# Side-chain swaps in a nanobody designed against SRP19

The target is the signal recognition particle 19 kDa protein (SRP19) from the TACK group of archaea.

Target sequence: MHRRERKVIYPSYFDSRLSRKDGRRVPRSLAIRGPTLQDLINALKSLSMSFDVERDKGRPSRWYKFEGRVLVHYEGKKEELLKILAEEMVRQRREISGRSGQGN

The binder is a nanobody (VHH) of 115 residues, numbered sequentially along the chain rather than by an antibody scheme.

Starting design: QVQLQESGGGLVQPGGSLRLSCAASGSTSSIKLMGWYRQPPGKQREWVATILSSGGILYADSVKGRFAISRDNAKNTVYLQMNDLKPEDTAVYYCNANSQGRRSWGQGTQVTVSS

Predicted complex (target, then binder):
């Protein structure tokens, strides 16, 4: 490997409240409501990925000016990485909801 | 280092089925992602399916509903059940594993769908 490939990932890429035009980068079925930088970090840790955190960075969109971002070391396409992270974030949200819900 | 070995490829008629296997050996405890890619003749390698250590599963649109990925943790083996095979599915199929962003690839196994 000549250099490590880093992919810039923002929490808002995964936000079910956004249209794709407004910045969501995954299908709504793979999105969660109000994803945070910590949600993204937790998914990356669970998947044992190598990443750097930049808490004071945001997208040009005014809505998400200070959401933070991560720089993920991933050998592959960014679209693939987005779907992988989305699936893990959805799983983690369901785990929290299932724990709280008890009945389901 | 992780070593991956594919098996199960072959020649099959359209509409037929095959089951591919990918056995992982070596430092397997850190593998959180395994999946399948394929390279059709004269084309670039393309993603097929991914299975996460958490149980999450993702498919490319072209195979959704026809292919099923599964994992046997006890054997460190991932499977790709391929049903309703079409000539367009003809390719070398590669298993891959991802650990901390680093990928390992198998040698590939040929799948040919032809009359």
């Amino acid at each position: 490997m000549h250099r490590r490939e880093r992919k810039v990932i923002y929490p808002s890429y995964f936000d079910s409240r956004l249209s794709r035009k407004d910045g969501r980068r995954v299908p709504r079925s793979l999105a969660i409501r109000g994803p945070t930088l910590q949600d993204l970090i937790n998914a990356l840790k669970s998947l044992s990925m190598s990443f750097d955190v930049e808490r004071d960075k945001g997208r040009p969109s005014r809505w998400y000016k200070f959401e933070g971002r991560v720089l993920v070391h991933y050998e592959g396409k960014k679209e693939e990485l987005l779907k992988i992270l989305a699936e893990e974030m959805v799983r983690q949200r369901r785990e929290i909801s299932g724990r709280s819900g008890q009945g389901n | 280092q992780v070593q991956l070995q594919e098996s199960g490829g072959g020649l099959v008629q359209p509409g037929g089925s095959l089951r591919l296997s990918c056995a992982a050996s070596g430092s397997t405890s850190s593998i959180k992602l395994m999946g399948w890619y394929r390279q059709p003749p004269g084309k670039q390698r393309e993603w097929v399916a991914t299975i996460l250590s958490s149980g999450g599963i993702l498919y490319a649109d072209s195979v959704k509903g026809r292919f099923a990925i599964s994992r046997d943790n006890a054997k460190n083996t991932v499977y790709l059940q391929m049903n309703d095979l079409k000539p367009e599915d003809t390719a070398v199929y590669y298993c891959n594993a991802n650990s901390q962003g680093r990928r390992s690839w198998g040698q590939g196994t040929q799948v040919t769908v032809s009359s």

All structures here are computer-generated, and every binding effect is predicted from them, not measured. The starting design does not settle into any reliable position on the target. It serves as the first baseline, meaning the best design so far, on which each variant is built and against which it is judged.

## 1. Gln100→Tyr

Predicted engagement of the target by the Gln100→Tyr variant stays about the same. An aromatic ring replaces a flexible amide in the binder's CDR3, but neither version docks reliably, so there are no contacts to compare. The baseline keeps Gln100.

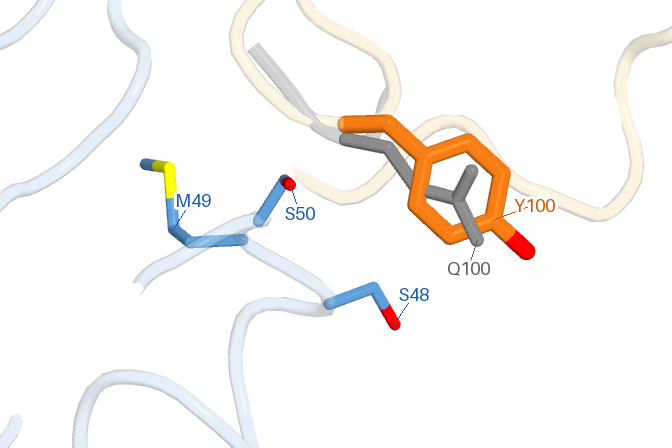
Gln100→Tyr near target Ser48, Met49 and Ser50, with the old side chain in gray, the new one in orange and target residues in blue. Throughout, dashed lines are the polar contacts of just the one model drawn; a bond that most other predictions lack is treated as absent in the text.

## 2. Leu33→Asn/Leu58→Phe

The predicted effect of Leu33→Asn/Leu58→Phe is weaker binding. The binder trades a hydrophobic side chain for a polar one in CDR1 and gains a bulkier one in CDR2. Its placement remains uncertain, and neither swap can be singled out. Both are dropped.

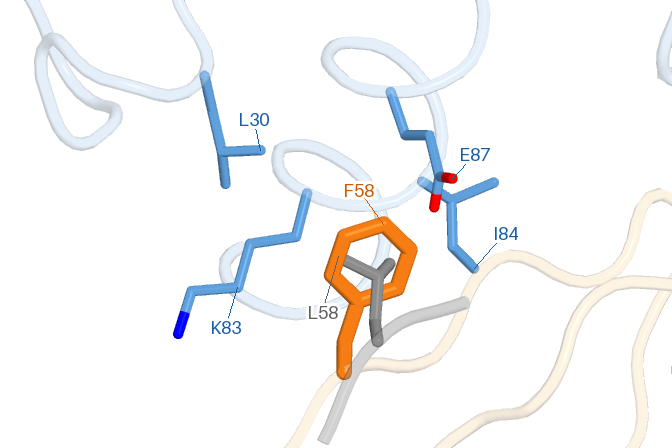
The Leu58→Phe swap with target Leu30, Lys83, Ile84 and Glu87.

## 3. Gly56→Asp/Gly101→Arg

With Gly56→Asp/Gly101→Arg in the binder, predicted affinity falls. Glycines in CDR2 and CDR3 give way to charged residues with less backbone freedom. There is still no dependable pose to explain the loss, and both glycines stay.

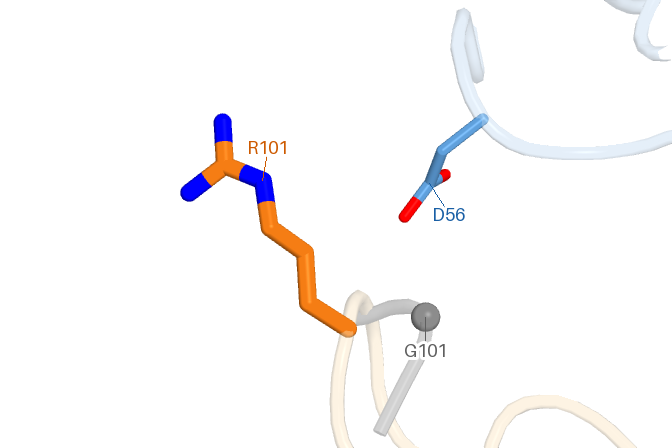
Gly101→Arg near target Asp56, with the old binder laid onto the new pose.

## 4. Gly56→Pro

The Gly56→Pro variant is predicted to engage the target less strongly than the baseline. Proline restricts the backbone and removes its amide hydrogen, which may not suit this part of CDR2. With the docking unresolved, that is only a guess. The swap is discarded.

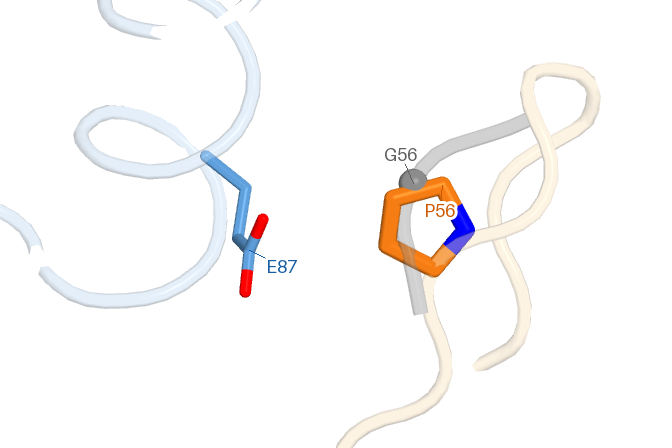
Gly56→Pro beside target Glu87.

## 5. Ser54→Thr

Summary for Ser54→Thr: a large predicted improvement. The binder now takes up a well-defined position, in which Thr54 of CDR2 hydrogen-bonds to target Glu88 and rests against both Glu88 and Arg91 on a helix.

Threonine keeps serine's hydroxyl and adds a methyl group. That plausibly steadies the hydroxyl's orientation while offering some nonpolar surface to the aliphatic stems of these charged target residues. This variant becomes the baseline.

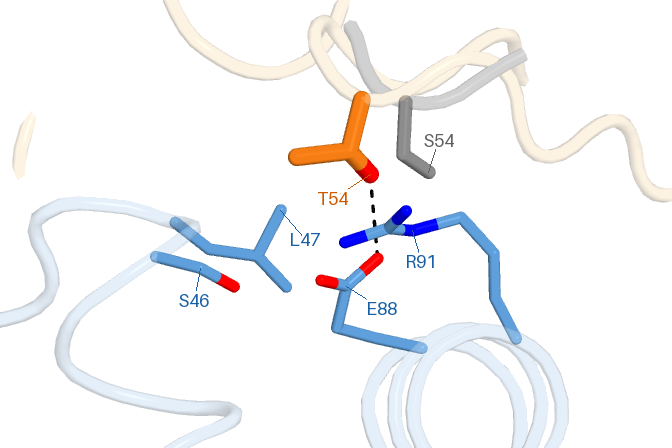
Ser54→Thr among target Ser46, Leu47, Glu88 and Arg91.

## 6. Lys32→Ala/Ile57→Ala

For Lys32→Ala/Ile57→Ala, the computed binding verdict is strongly unfavorable. In the baseline, the binder's Lys32 in CDR1 lies against target Leu47 and Ser48, while Ile57 in CDR2 only grazes target Glu87. Shortening both leaves the binder without a settled position. Lys32 has more contact to lose, but the pair does not isolate its role. Neither swap is kept.

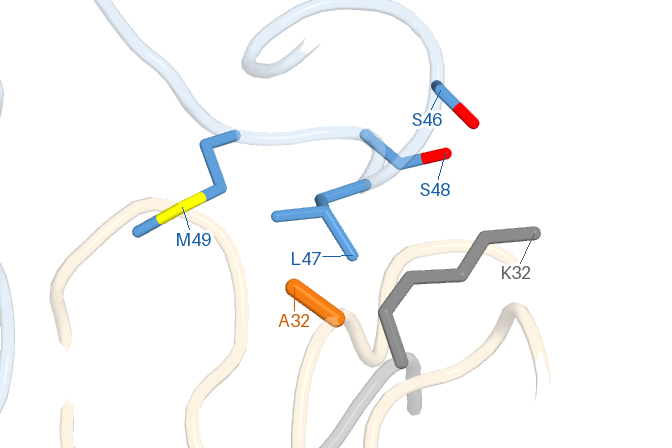
Lys32→Ala beside target Ser46, Leu47, Ser48 and Met49.

## 7. Gln100→Gly

Modelled engagement of the target wanes with Gln100→Gly. The binder's glutamine brushes target Ser48, Met49, Ser50 and His73, whereas glycine retains only a faint touch on Ser48. Losing these light contacts or loosening CDR3 could account for the drop in this background. The baseline is unchanged.

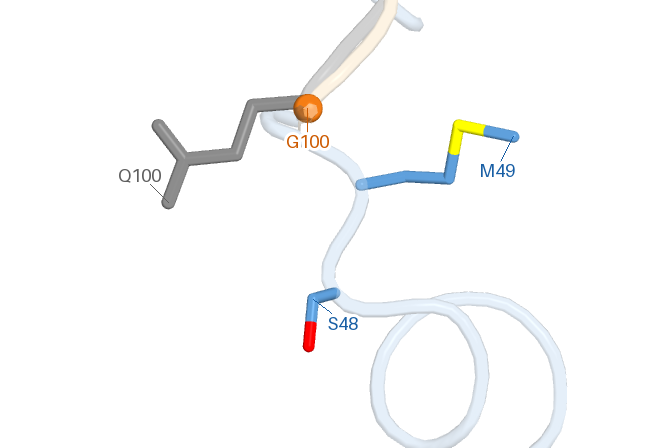
Gln100→Gly next to target Ser48 and Met49.

## 8. Leu58→His

Leu58→His is expected to make binding much weaker. The binder's Leu58, in CDR2, sits on a helical patch formed by target Lys83, Ile84 and Glu87. With histidine there, the pose is no longer dependable. A flat, polar ring probably matches Ile84 and the neighboring side-chain stems less well than leucine does. Leu58 stays.

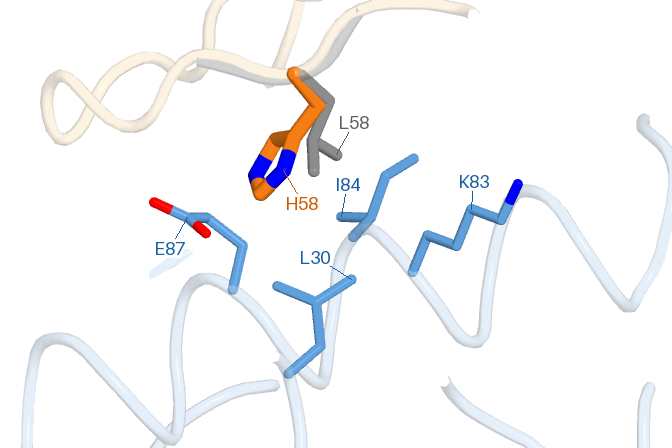
Leu58→His with target Leu30, Lys83, Ile84 and Glu87, the variant laid onto the earlier design's pose.

## 9. Ile57→Met

Putting Ile57→Met into the binder lowers its predicted affinity. Either residue makes only glancing contact with target Glu87, and the differences appear elsewhere. The binder's Trp47 gains contact with target Glu80, but its Leu52 loses target Leu47 and its Leu58 loses target Glu87. The branched isoleucine may help hold CDR2 in shape for its neighbors, and it is retained.

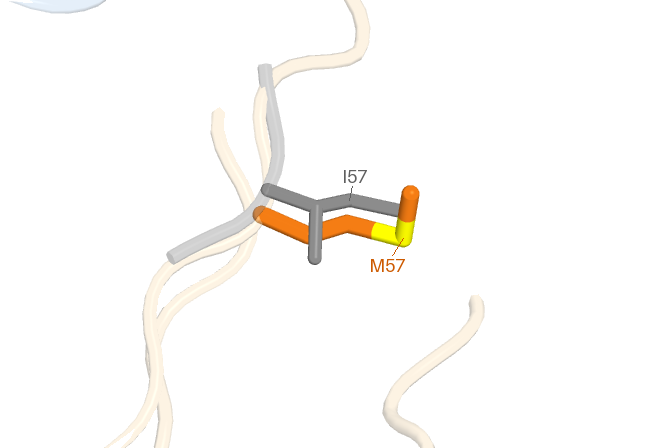
Ile57→Met, with no target residue close enough to be drawn.

## 10. Ser53→Ala

The Ser53→Ala variant engages the target less strongly than the baseline in the model. Neither side chain at this CDR2 position touches the target consistently, yet a backbone hydrogen bond from the binder's Arg103 to target Glu75 disappears. The serine hydroxyl may support the binder's own loop structure, although the contacts do not explain the link. Ser53 stays.

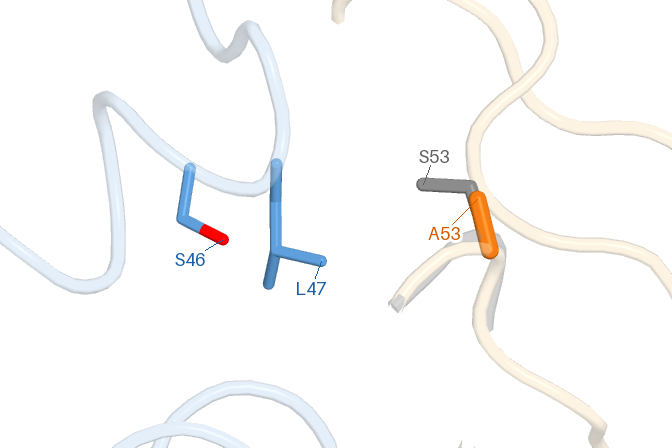
Ser53→Ala near target Ser46 and Leu47.

## 11. Leu58→Lys

Leu58→Lys amounts to a large predicted setback. Leucine's fit against target Lys83, Ile84 and Glu87 gives way to uncertain docking. Lysine could in principle pair with Glu87, but it also brings a positive charge close to Lys83 and the nonpolar Ile84. Taken with the histidine result, this suggests that the patch prefers hydrophobic cover. The swap is rejected.

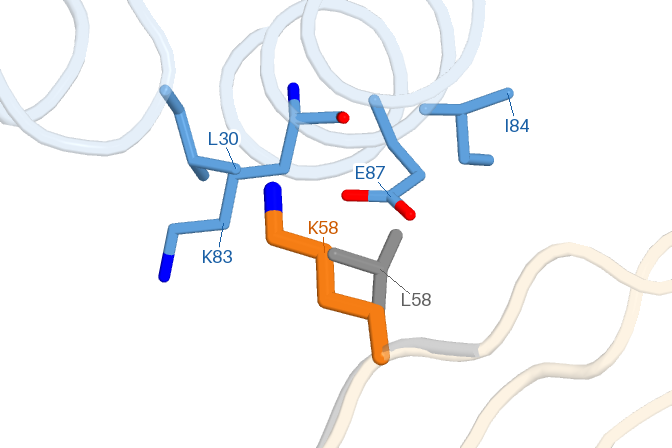
Leu58→Lys with target Leu30, Lys83, Ile84 and Glu87, the variant laid onto the earlier design's pose.

## 12. Leu33→Lys

Looking at Leu33→Lys, the predicted verdict on binding is very unfavorable. The binder's Leu33 reaches from CDR1 to target Ile84, and the lysine variant has no reliable placement. Burying a charge against a hydrophobic side chain is costly, which is the likely trouble here. The variant is set aside.

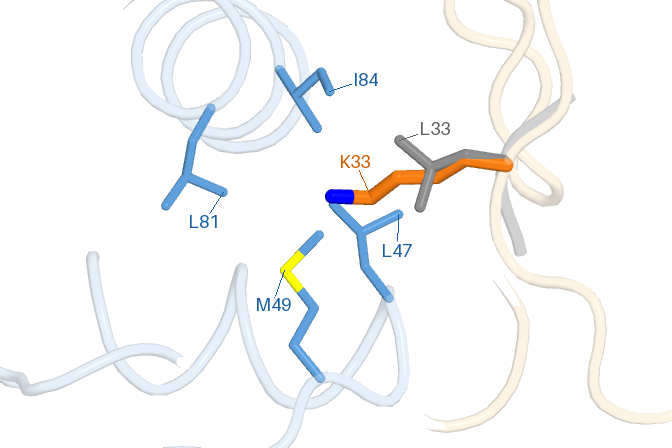
Leu33→Lys with target Leu47, Met49, Leu81 and Ile84, the variant laid onto the earlier design's pose.

## 13. Gly101→Ala/Arg102→Ser

Predicted engagement drops sharply with Gly101→Ala/Arg102→Ser. In the baseline's CDR3, Gly101 forms a main-chain hydrogen bond with the backbone of target Glu75, and Arg102 lightly touches target His73 and Glu75. The variant loses its defined pose.

Alanine may disfavor the backbone shape that the bond needs, and serine removes a positive charge near Glu75. Either or both could matter, and neither is carried forward.

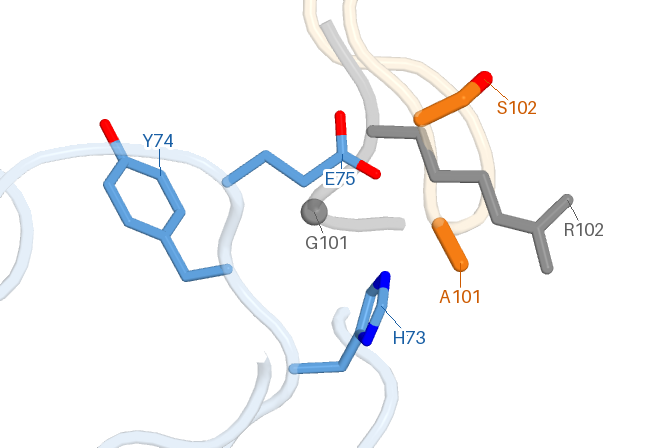
Gly101→Ala/Arg102→Ser with target His73, Tyr74 and Glu75, the variant laid onto the earlier design's pose.

## 14. Leu33→Ile

The predicted effect of Leu33→Ile is much stronger binding. Isoleucine meets target Ile84 just as leucine does, but the surrounding interface adjusts. The binder's Thr50 now also rests on Ile84 and its Asn98 on target Tyr74, while its Arg103 gives up a hydrogen bond to Tyr74.

The two side chains are equal in size and differ in where they branch, so the gain probably comes from a shape that lets the neighbors seat better. This variant is the new baseline.

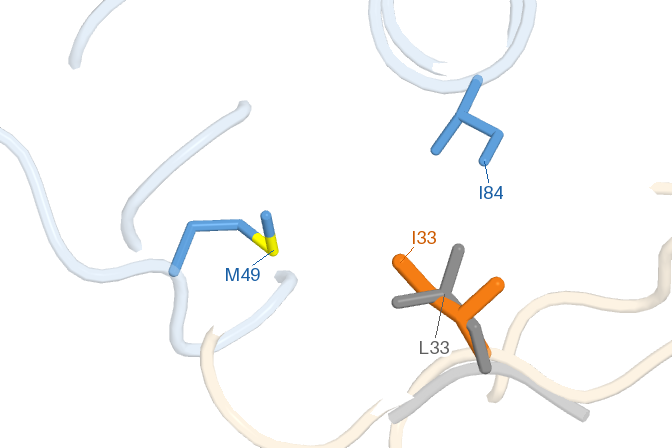
Leu33→Ile facing target Met49 and Ile84.

## 15. Leu52→Phe

When Leu52→Phe goes into the binder, computed affinity falls steeply. Leu52, in CDR2, nestles among target Leu47, Ile84 and Glu87, spanning neighboring helices. With phenylalanine, the binder no longer docks convincingly. The ring is hydrophobic too, so its extra bulk and rigid shape are the likely obstacles. Leu52 is kept.

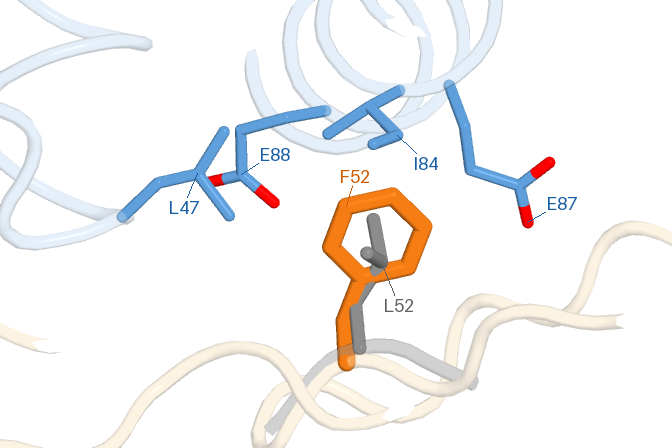
Leu52→Phe among target Leu47, Ile84, Glu87 and Glu88.

## 16. Leu52→Arg

The Leu52→Arg variant is predicted to bind far less strongly than the baseline. Again, leucine's contacts with target Leu47, Ile84 and Glu87 give way to an unresolved pose. The nearby glutamates might seem inviting to arginine, but the site also has hydrophobic walls. Both replacements tried here are larger than leucine, pointing to a snug space that suits a medium aliphatic residue. The baseline stands.

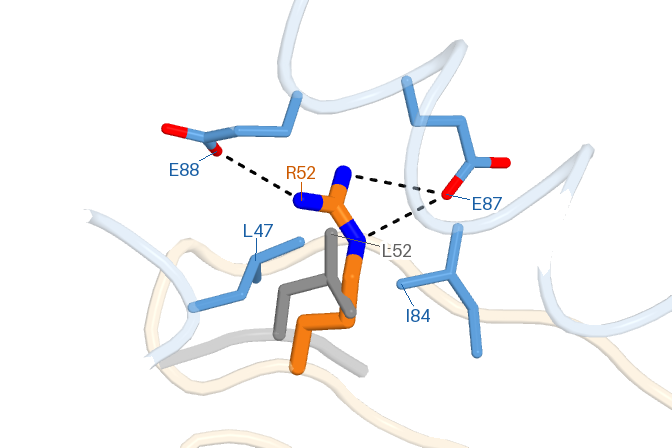
Leu52→Arg among target Leu47, Ile84, Glu87 and Glu88.

## 17. Thr54→Asp/Arg103→Leu

Summary for Thr54→Asp/Arg103→Leu: a major setback in predicted binding. In the baseline, Thr54 holds target Glu88 and Arg91. Arg103, in CDR3, lies along target Glu75, forms hydrogen bonds with it involving both backbones, and makes a salt bridge to target Glu80.

In the variant, the pose shifts. The binder's Asp54 pairs with target Arg94, and Leu103 lands on target Ile84. The binder's Ile33 and Leu52 lose Ile84, and its framework Tyr37 loses Glu80. Aspartate may be repelled by Glu88, and leucine's side chain cannot hydrogen-bond, but their effects cannot be separated. The new contacts apparently do not make up for the old arrangement, and both swaps are dropped.

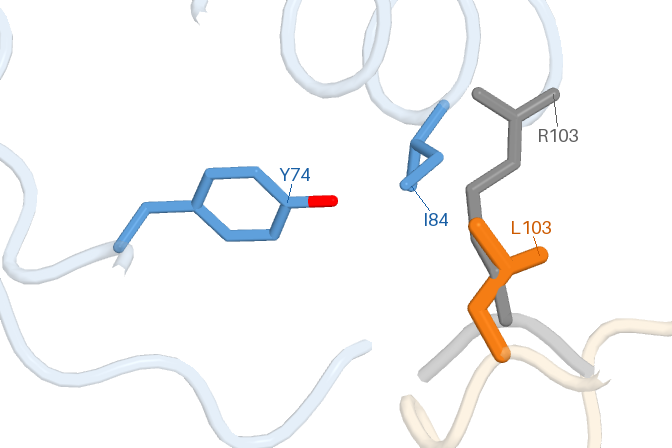
Arg103→Leu with target Tyr74 and Ile84, the old binder laid onto the new pose.

## 18. Ile33→Val

For Ile33→Val, the modelled binding verdict is strongly unfavorable. Valine still touches target Ile84, but the binder's Leu52 no longer does. Valine branches like isoleucine and is one carbon shorter, so branching alone seems insufficient. Position 33 appears to need both isoleucine's shape and its volume to keep the hydrophobic cluster together. Ile33 stays.

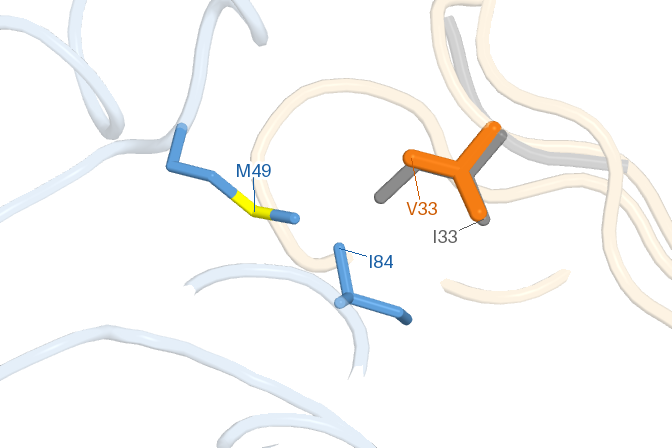
Ile33→Val facing target Met49 and Ile84.

## 19. Gln100→Gly/Arg103→Asn

Predicted engagement of the target strengthens with Gln100→Gly/Arg103→Asn. The binder's Gly100 skims target Ser48, Ser50 and His73, as glutamine does, and also brushes Met49. Asn103 preserves arginine's hydrogen bonds and close contact with target Glu75, without the salt bridge to Glu80.

That salt bridge therefore seems dispensable, and smaller residues may let CDR3 settle more comfortably, although the contacts do not clearly explain the gain. Gln100→Gly alone was unfavorable on an earlier baseline and Arg103→Asn is untested alone, so the credit belongs to the pair. Both are carried forward.

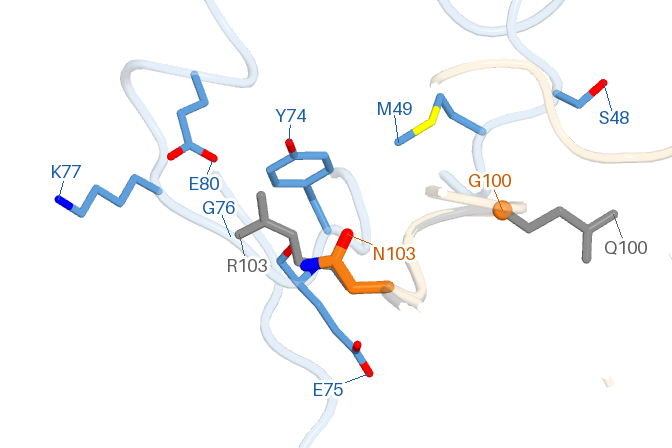
Gln100→Gly/Arg103→Asn with target Ser48, Met49, Tyr74, Glu75 and Glu80.

## The resulting design

The best design overall carries Leu33→Ile/Ser54→Thr/Gln100→Gly/Arg103→Asn. It has a well-defined modelled interface and is predicted to bind far better than the starting design.

Final sequence: QVQLQESGGGLVQPGGSLRLSCAASGSTSSIKIMGWYRQPPGKQREWVATILSTGGILYADSVKGRFAISRDNAKNTVYLQMNDLKPEDTAVYYCNANSGGRNSWGQGTQVTVSS

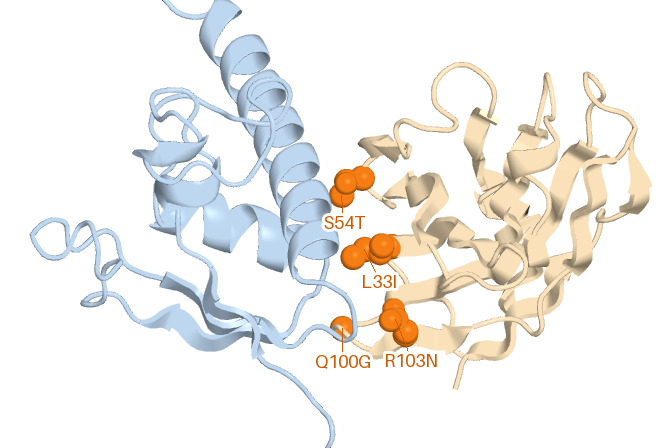
The whole final complex, with the target in pale blue, the binder in pale orange and the side chains that differ from the start as orange spheres.

## What this target wants from a binder

The predictions favor a closely fitted aliphatic cluster around target Ile84. Isoleucine is the best residue tried at binder position 33. Leucine at 52 also reaches target Leu47 and Glu87, and leucine at 58 also covers target Leu30, Lys83 and Glu87.

Polar contacts flank this core. On one side, the models prefer threonine at binder position 54, whose hydroxyl and methyl suit target Glu88 and Arg91. On the other, CDR3 meets the target's Glu75 loop through hydrogen bonds from Gly101 and from a polar residue at 103, best as asparagine paired with Gly100. The binder's Arg102 forms a salt bridge with Glu75, though it also sits near the like charge of target Arg4.

Further support comes from binder Lys32 against target Leu47 and Ser48, Tyr37 hydrogen-bonded to target Glu80, and Asn98 against target Tyr74, none of them tested singly. Binder Ser53 and Ile57 appear worth keeping despite little direct contact.

The predictions argue against putting charged or polar residues into the hydrophobic cluster, even with target glutamates nearby, and against enlarging position 52 or shortening position 33. They also disfavor trading the contacts at Glu75 and Glu88 for new ones elsewhere. The largest predicted gains come from small changes in shape that preserve a side chain's chemistry.